Engineer: The target is a GyrI-like domain-containing protein from Streptosporangiaceae, possibly just one domain of it. The binder is a 63-residue minibinder.

Target sequence: MITVEYRQAMVMDLDGAKGVPEWAEDLWELSDRANVTNWFIATANVGIITSEADEWHRIEVTLELWDGEPPADDVLWARGETVELYSSSGKLHMVGPFGNSSGKLIDLREQARNWLVRANVRPGPGARYSDEQPPEGLETYRLQFWPALP

Starting binder: DDGIIEIVARGYKDDDGNYRLAVLDDDDNVVAYVIIDKDDGSRTAEIVDPNVSDLSKADLLAL

Predicted starting complex, target first:
């Protein structure tokens, strides 16, 4: 589980800024743009989720590697966005805006290539509030990666 | 903390044309499958070893 802070959470390649090409957008510029564009946007090595549910809450994320475009799932996962993401190492994890990692890693098994990423969000199983921790159960996310074709 | 926090899976089309999600543990071993029917999108879940898995079929069907 990862914490959304200032409405944002990220999927990030382990190389971070060290592995990006010259054209890659700076992380802070991408973060600023995410606030006014779309709830899921990306540049090299970084994708940013902008949560509509709360500015500060814990989310569950499923990370999937697919051979090709996954089947549409408009019953469970009605809300989605598909973007391109370059990944230098092919190894990614969920990260909060201040660098807190979930510790869970997806290995895309290829390096230095473009991926299509479909992000989905749905209502979580039910809000749980606490005085000492961020709320949970507001949103559940899914990220699906497959090779971008030429 | 006690539930599934994050799931990593591999998706593919099986020999029958249905879709499968193979749920992975931290060592990339498959611990469960979700099978998605190619015609109607219905889902079934199979746990590889129910004696050692803490996954539930309900959680798998919600992926």
């Amino acid at each position: 589980m990862i914490t959304v802070e200032y409405r944002q959470a990220m999927v990030m390649d382990l190389d971070g800024a060290k592995g990006v090409p010259e054209w890659a957008e700076d992380l802070w510029e991408l973060s600023d743009r995410a606030n006014v564009t779309n709830w899921f946007i990306a540049t090299a090595n970084v994708g940013i989720i902008t949560s509509e549910a709360d500015e500060w809450h814990r989310i569950e994320v499923t990370l999937e590697l697919w051979d090709g475009e996954p089947p549409a799932d408009d019953v469970l996962w009605a809300r989605g966005e598909t973007v391109e993401l370059y990944s230098s190492s092919g190894k990614l994890h969920m990260v909060g805006p201040f660098g807190n990692s979930s510790g869970k890693l997806i290995d895309l098994r290829e390096q230095a290539r473009n991926w299509l990423v479909r992000a989905n969000v749905r209502p979580g199983p039910g809000a749980r509030y606490s005085d000492e921790q961020p709320p949970e159960g507001l949103e559940t996310y899914r990220l699906q990666f497959w090779p971008a074709l030429p | 903390d006690d539930g599934i926090i994050e799931i990593v899976a591999r998706g593919y089309k099986d020999d029958d044309g249905n879709y499968r999600l193979a749920v992975l543990d931290d060592d990339d071993n498959v611990v469960a499958y979700v099978i998605i029917d190619k015609d109607d999108g219905s889902r079934t879940a199979e746990i590889v070893d129910p004696n050692v898995s803490d996954l539930s079929k309900a959680d798998l069907l919600a992926l």

Where do they meet?

Analyst: The binder's first strand pairs, backbone to backbone, with the target strand running from V61 to W66. Nearby lie target M94 and the loop from S102 to R109. Structures and outcomes here are all computed, so each verdict comes from a prediction rather than an assay.

Engineer: Binder R10, in that first strand, sits near the like charge of target R109. What does R10→V do?

Analyst: The ranking hardly moves. Valine only grazes target L65 and R109, so the repulsion it removes probably costs little.

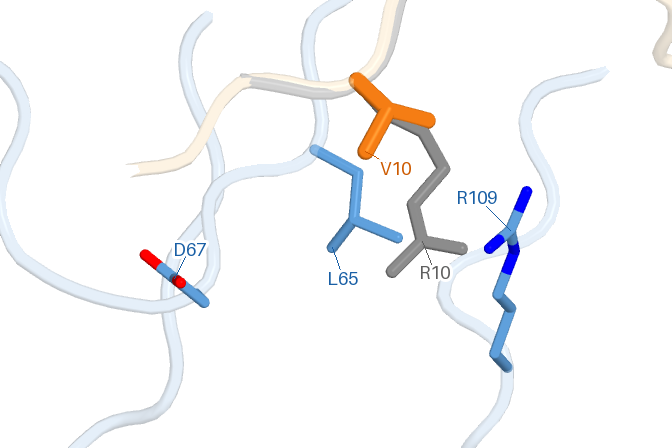
R10→V by target L65, D67 and R109, with the old side chain gray, the new one orange and target residues blue. In every panel, a dashed line is a polar contact in that particular model; a bond that most other predictions lack is treated as absent in the text.

Engineer: Binder A9 makes backbone hydrogen bonds to target L63 and L65, while Y12 brushes target W66 and D67. What about A9→R + Y12→L?

Analyst: The predicted effect is negative. Arginine keeps those bonds, contacts target T62 and forms a salt bridge with E64, while leucine remains peripheral. The added contacts don't explain the decline.

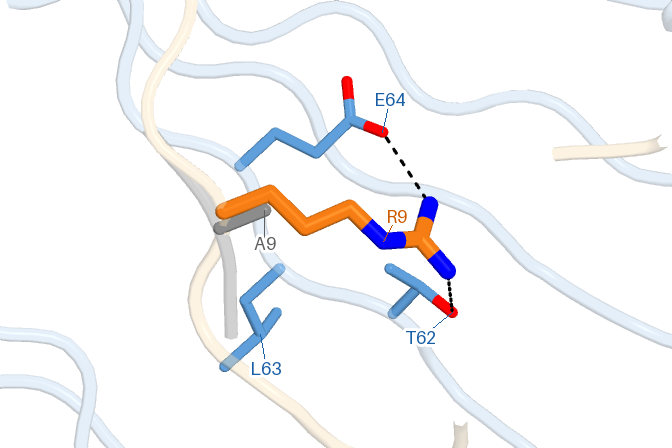
A9→R with target T62, L63 and E64.

Engineer: In the binder's helix, A62 hydrogen-bonds through its backbone to target R122. And A62→K?

Analyst: It ranks about the same. Lysine adds packing against R122 and keeps the backbone bond, which needs no particular side chain.

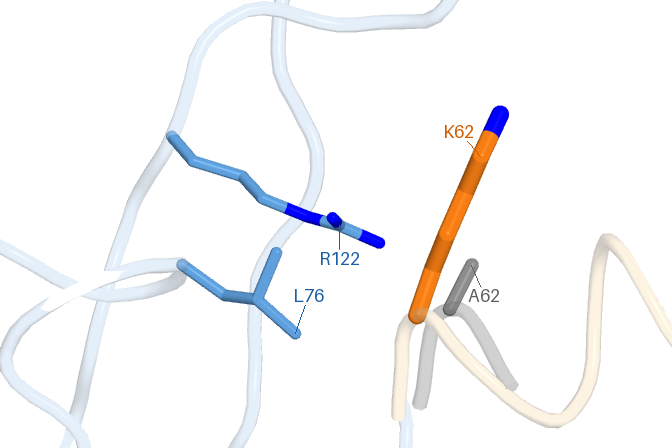
A62→K with target L76 and R122.

Engineer: How about I4→M, at a binder loop residue that skims target E60?

Analyst: No real change is predicted. Methionine only skims target M1 and E60, though binder R10 now rests against target R109.

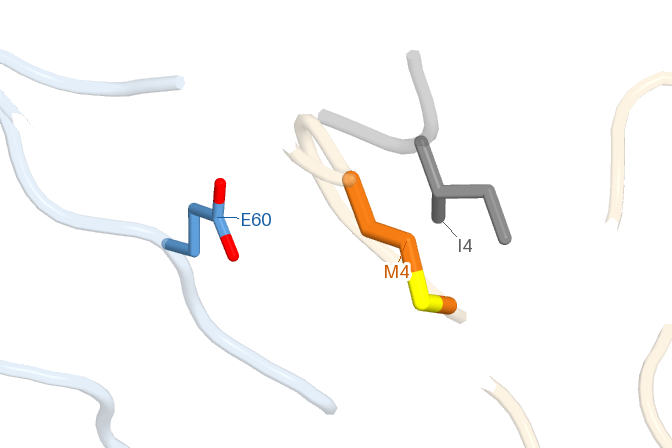
I4→M beside target E60.

Engineer: Binder E6 lies against target M94 and K104 and hydrogen-bonds to S102. Binder R43, in the fourth strand, forms a salt bridge with target D73, near R142. What comes of E6→A + R43→E?

Analyst: The variant underperforms in silico. Alanine retains only faint contacts, and glutamate finds no steady partner. Either loss could be responsible.

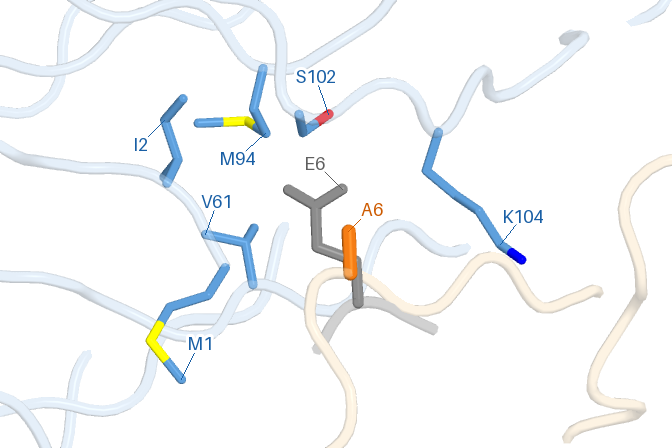
E6→A among target M1, I2, V61, M94, S102 and K104.

Engineer: Binder loop residue I5 lightly touches target M1, E60 and V61. What about I5→D?

Analyst: It is predicted to improve binding and becomes the working design. Aspartate sits loosely by target M1, S102 and K104, and binder E6 gains packing against target V61. A negative charge may suit the nearby lysine, although no salt bridge appears.

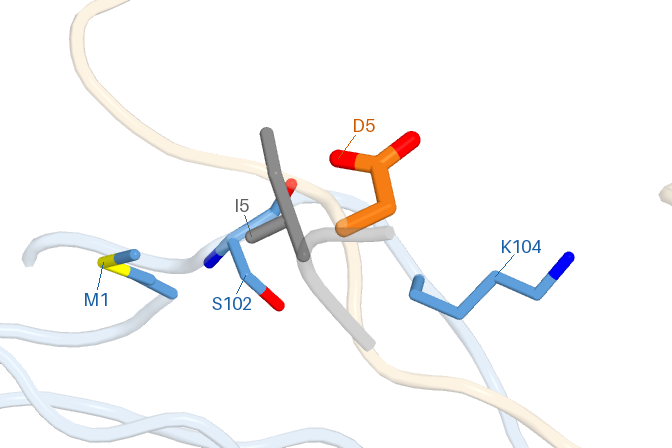
I5→D with target M1, S102 and K104.

Engineer: So binder E6 now touches target V61, M94, K104 and S102. Does E6→I alter things?

Analyst: It ranks level with the working design. Isoleucine trades the hydrogen bond for broader packing, reaching target M1 and L63, while binder V8 loses its contact with that leucine. These changes may cancel.

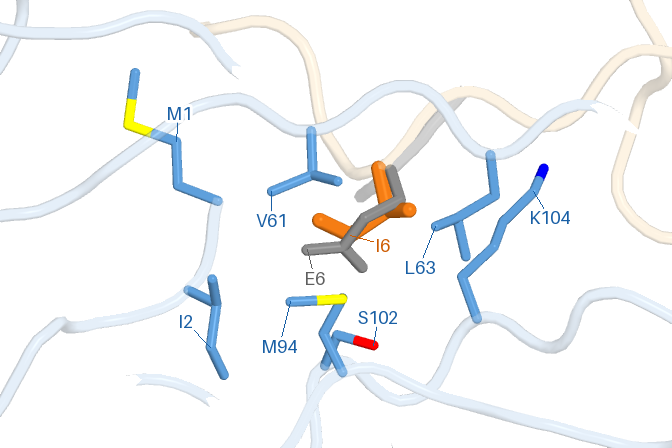
E6→I among target M1, I2, V61, L63, M94, S102 and K104.

Engineer: Take the same glutamate along with the binder's own L63, which rests on target T62 and makes a backbone bond to W77. How does E6→K + L63→K fare?

Analyst: It ranks far worse. Binder K63 gains a salt bridge with target E60, but K6 touches only target K104, and the strand loses its backbone bond to target V61. Placing lysine beside lysine may loosen the pairing, though neither mutation is isolated.

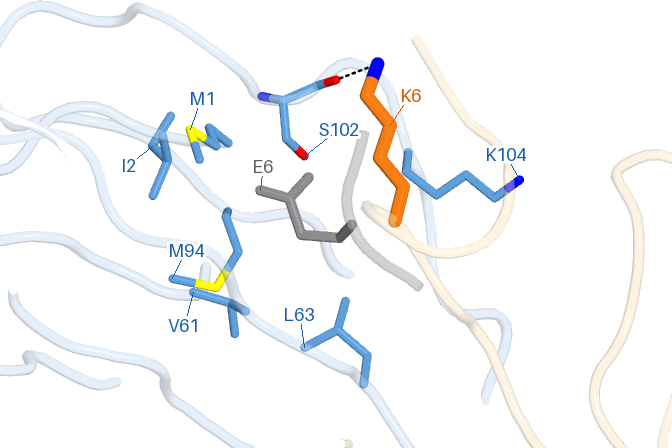
E6→K among target M1, I2, V61, L63, M94, S102 and K104.

Engineer: Binder G3 grazes target M1 and R58, and Y19, in the second strand, lies against target W66 and P71. What of G3→N + Y19→L?

Analyst: The pair is predicted to impair binding. Asparagine grazes only M1, and leucine keeps both of tyrosine's partners. An aromatic ring may fit tryptophan and proline better, but losing glycine could also matter.

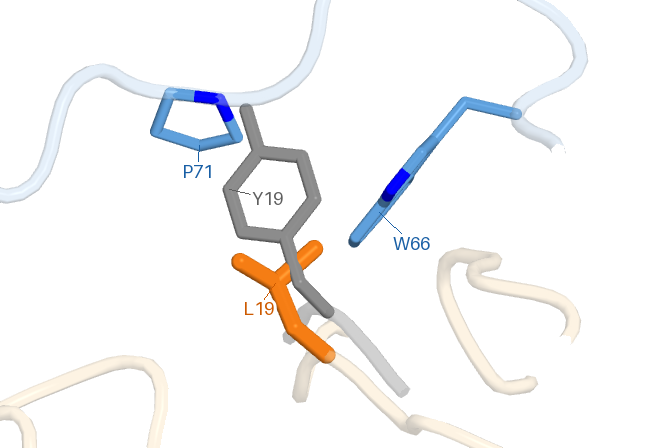
Y19→L against target W66 and P71.

Engineer: Binder G11 makes a backbone bond to target L65. What happens with G11→F?

Analyst: The predicted effect is strongly negative, and the binder no longer has a reliable placement. There is probably no room for a ring where the strands meet, or the backbone needs glycine's flexibility.

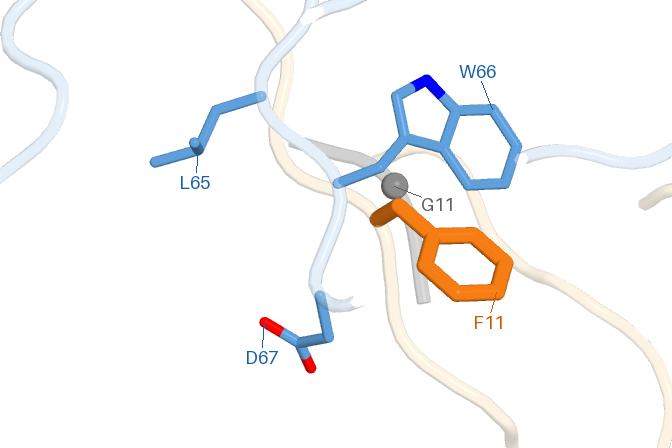
G11→F by target L65, W66 and D67.

Engineer: And Y12→W, where the binder's tyrosine brushes target W66 and D67?

Analyst: The outcome is essentially unchanged. Tryptophan is just as peripheral, although binder V8 loses its packing on target L63.

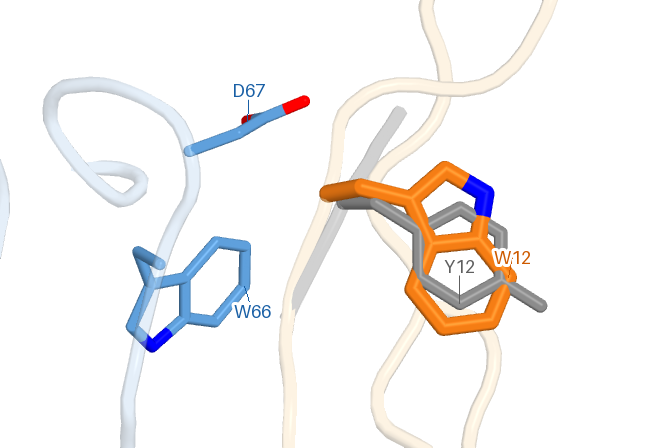
Y12→W near target W66 and D67.

Engineer: Binder I7 makes backbone bonds to target V61 and L63 and leans on T62, while G3 has only its glancing contacts. How does G3→L + I7→N do?

Analyst: It ranks worse. Leucine has no steady contact, asparagine keeps only the L63 bond, and binder E6 lets go of target V61, M94 and S102. Asparagine favors strands less than isoleucine does, so this end may fray, though the leucine could contribute.

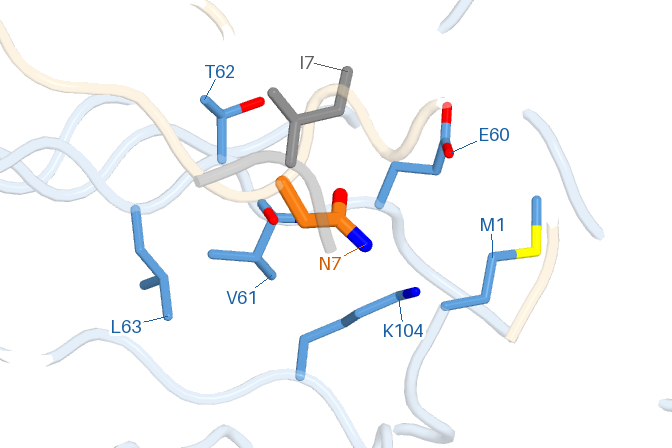
I7→N with target M1, E60, V61, T62, L63 and K104.

Engineer: What about A9→F + R20→H? Binder A9 has its two backbone bonds, and R20 just reaches target W66.

Analyst: This underperforms in silico. Histidine stays marginal, while phenylalanine lies on target T62 and E64 and loses the bond to target L63. The binder shifts, and its E6 again loses three contacts. The ring may be prying the strands apart.

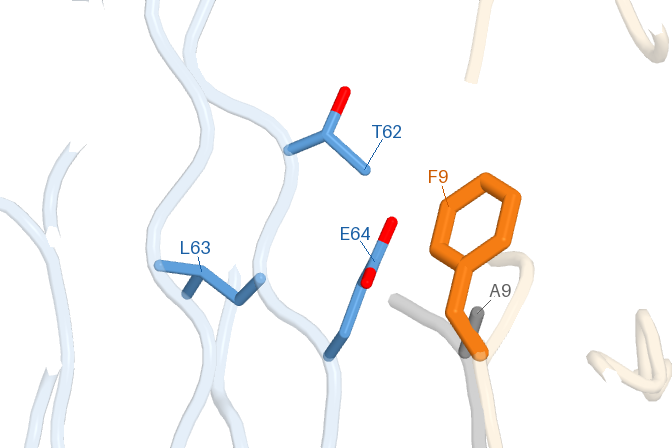
A9→F with target T62, L63 and E64.

Engineer: What does R43→G do, given that this binder arginine pairs with target D73 near R142?

Analyst: It is predicted to impair binding severely. Glycine makes no steady contact. The lost salt bridge may matter, and glycine could also destabilize the binder's fourth strand.

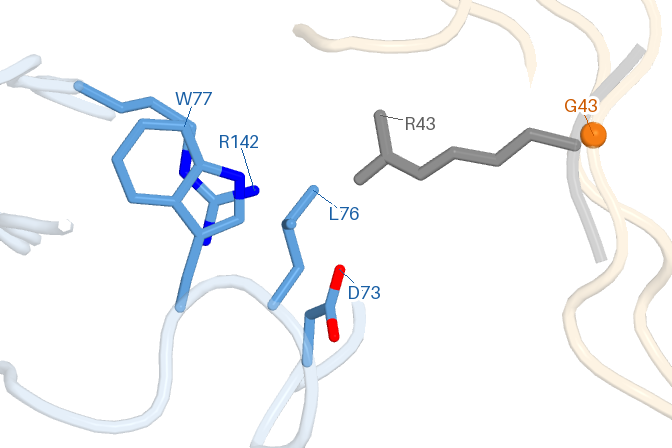
R43→G with target D73, L76, W77 and R142.

Engineer: Binder V8 nestles against target L63, K104 and I106, while G3 grazes target M1 and R58. What about G3→D + V8→I?

Analyst: The predicted effect is positive, and both mutations enter the working design. Aspartate has no steady partner, while isoleucine keeps valine's contacts and adds target L105. Fuller hydrophobic packing is a plausible cause, but the two mutations aren't separated.

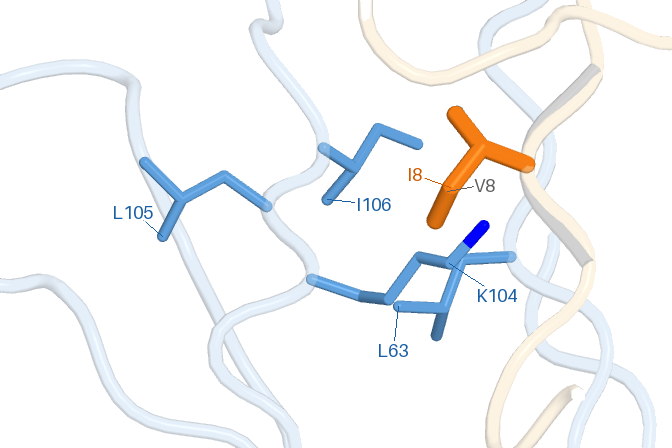
V8→I against target L63, K104, L105 and I106.

Engineer: Now A9→L + Y12→R, replacing the binder's strand-paired alanine and the tyrosine near target W66 and D67?

Analyst: The variant ranks far worse. Arginine stays peripheral, and leucine keeps the backbone bonds while touching target T62 and E64. However, binder I7 loses its bond to target V61, and binder E6 loses target M94 and S102. All three larger residues at position 9 accompany declines, suggesting crowding, though each comes with another mutation.

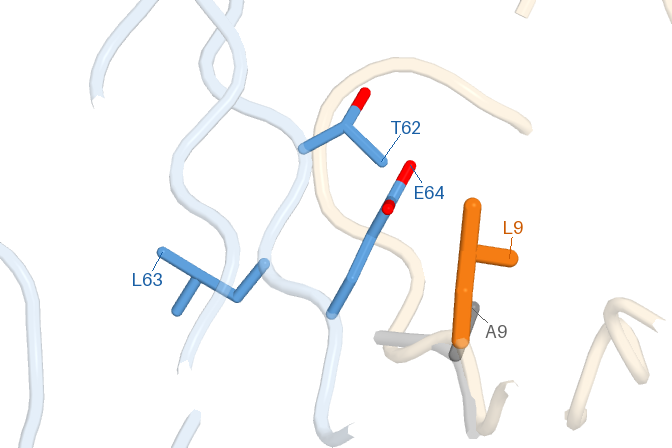
A9→L with target T62, L63 and E64.

Engineer: Binder I7 bonds to target V61 and L63 and leans on T62. How does I7→V compare?

Analyst: It underperforms in silico. Valine keeps those contacts, but binder I8 no longer reaches target L105. Isoleucine's extra carbon may help seat its neighbor.

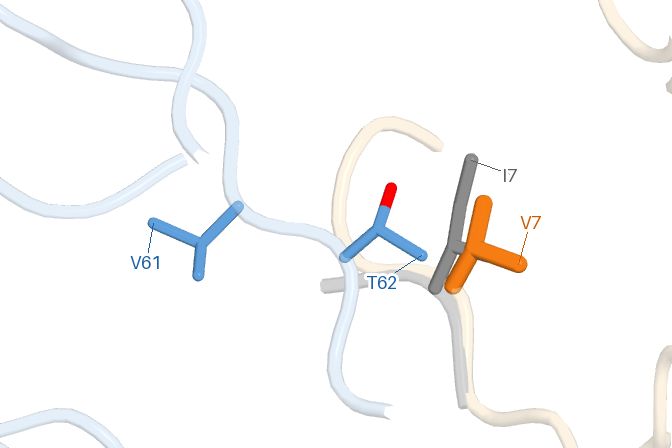
I7→V with target V61 and T62.

Engineer: In the binder's helix, K57 has no steady contact and A62 has its backbone bond to target R122. What about K57→E + A62→R?

Analyst: The predicted effect is neutral. Glutamate stays unengaged, while arginine keeps the bond and packs against target R122 and P125. Like-charge repulsion and a lost bond from binder G11 to target D67 may offset that packing.

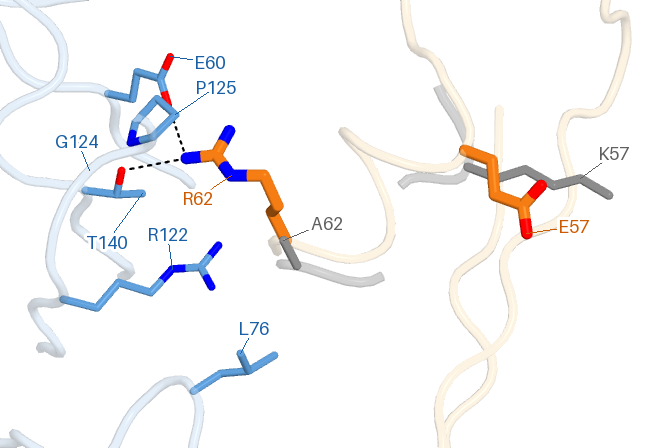
K57→E + A62→R with target E60, L76, R122, G124, P125 and T140.

Engineer: Which design comes out best overall?

Analyst: The one carrying G3→D + I5→D + V8→I, which ranks far better than the start and has a confidently predicted interface.

Its sequence: DDDIDEIIARGYKDDDGNYRLAVLDDDDNVVAYVIIDKDDGSRTAEIVDPNVSDLSKADLLAL

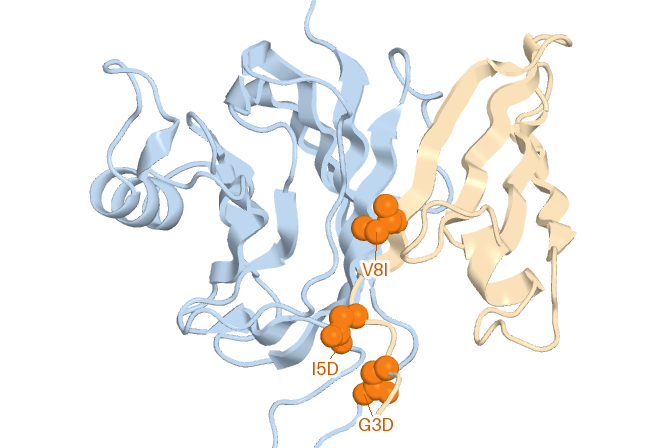
The final complex, with the target pale blue, the binder pale orange and side chains that differ from the start as orange spheres.

Engineer: So what does this target want from a binder?

Analyst: The predictions favor an undisturbed strand pairing through binder positions 7, 9 and 11. That means isoleucine at 7, glycine at 11 and probably alanine at 9. Position 8 appears to suit isoleucine, against target L63 and K104 to I106. Position 6 accepts glutamate or isoleucine, and aspartate beats isoleucine at 5.

They also favor keeping binder R43, although its salt bridge to target D73 is absent from the final model, and, less certainly, Y19 against target W66 and P71. Binder positions 4, 10 and 62 look tolerant. The changes to avoid are bulk at 9 or 11, a smaller residue at 7, glycine at 43 and probably positive charge at 6.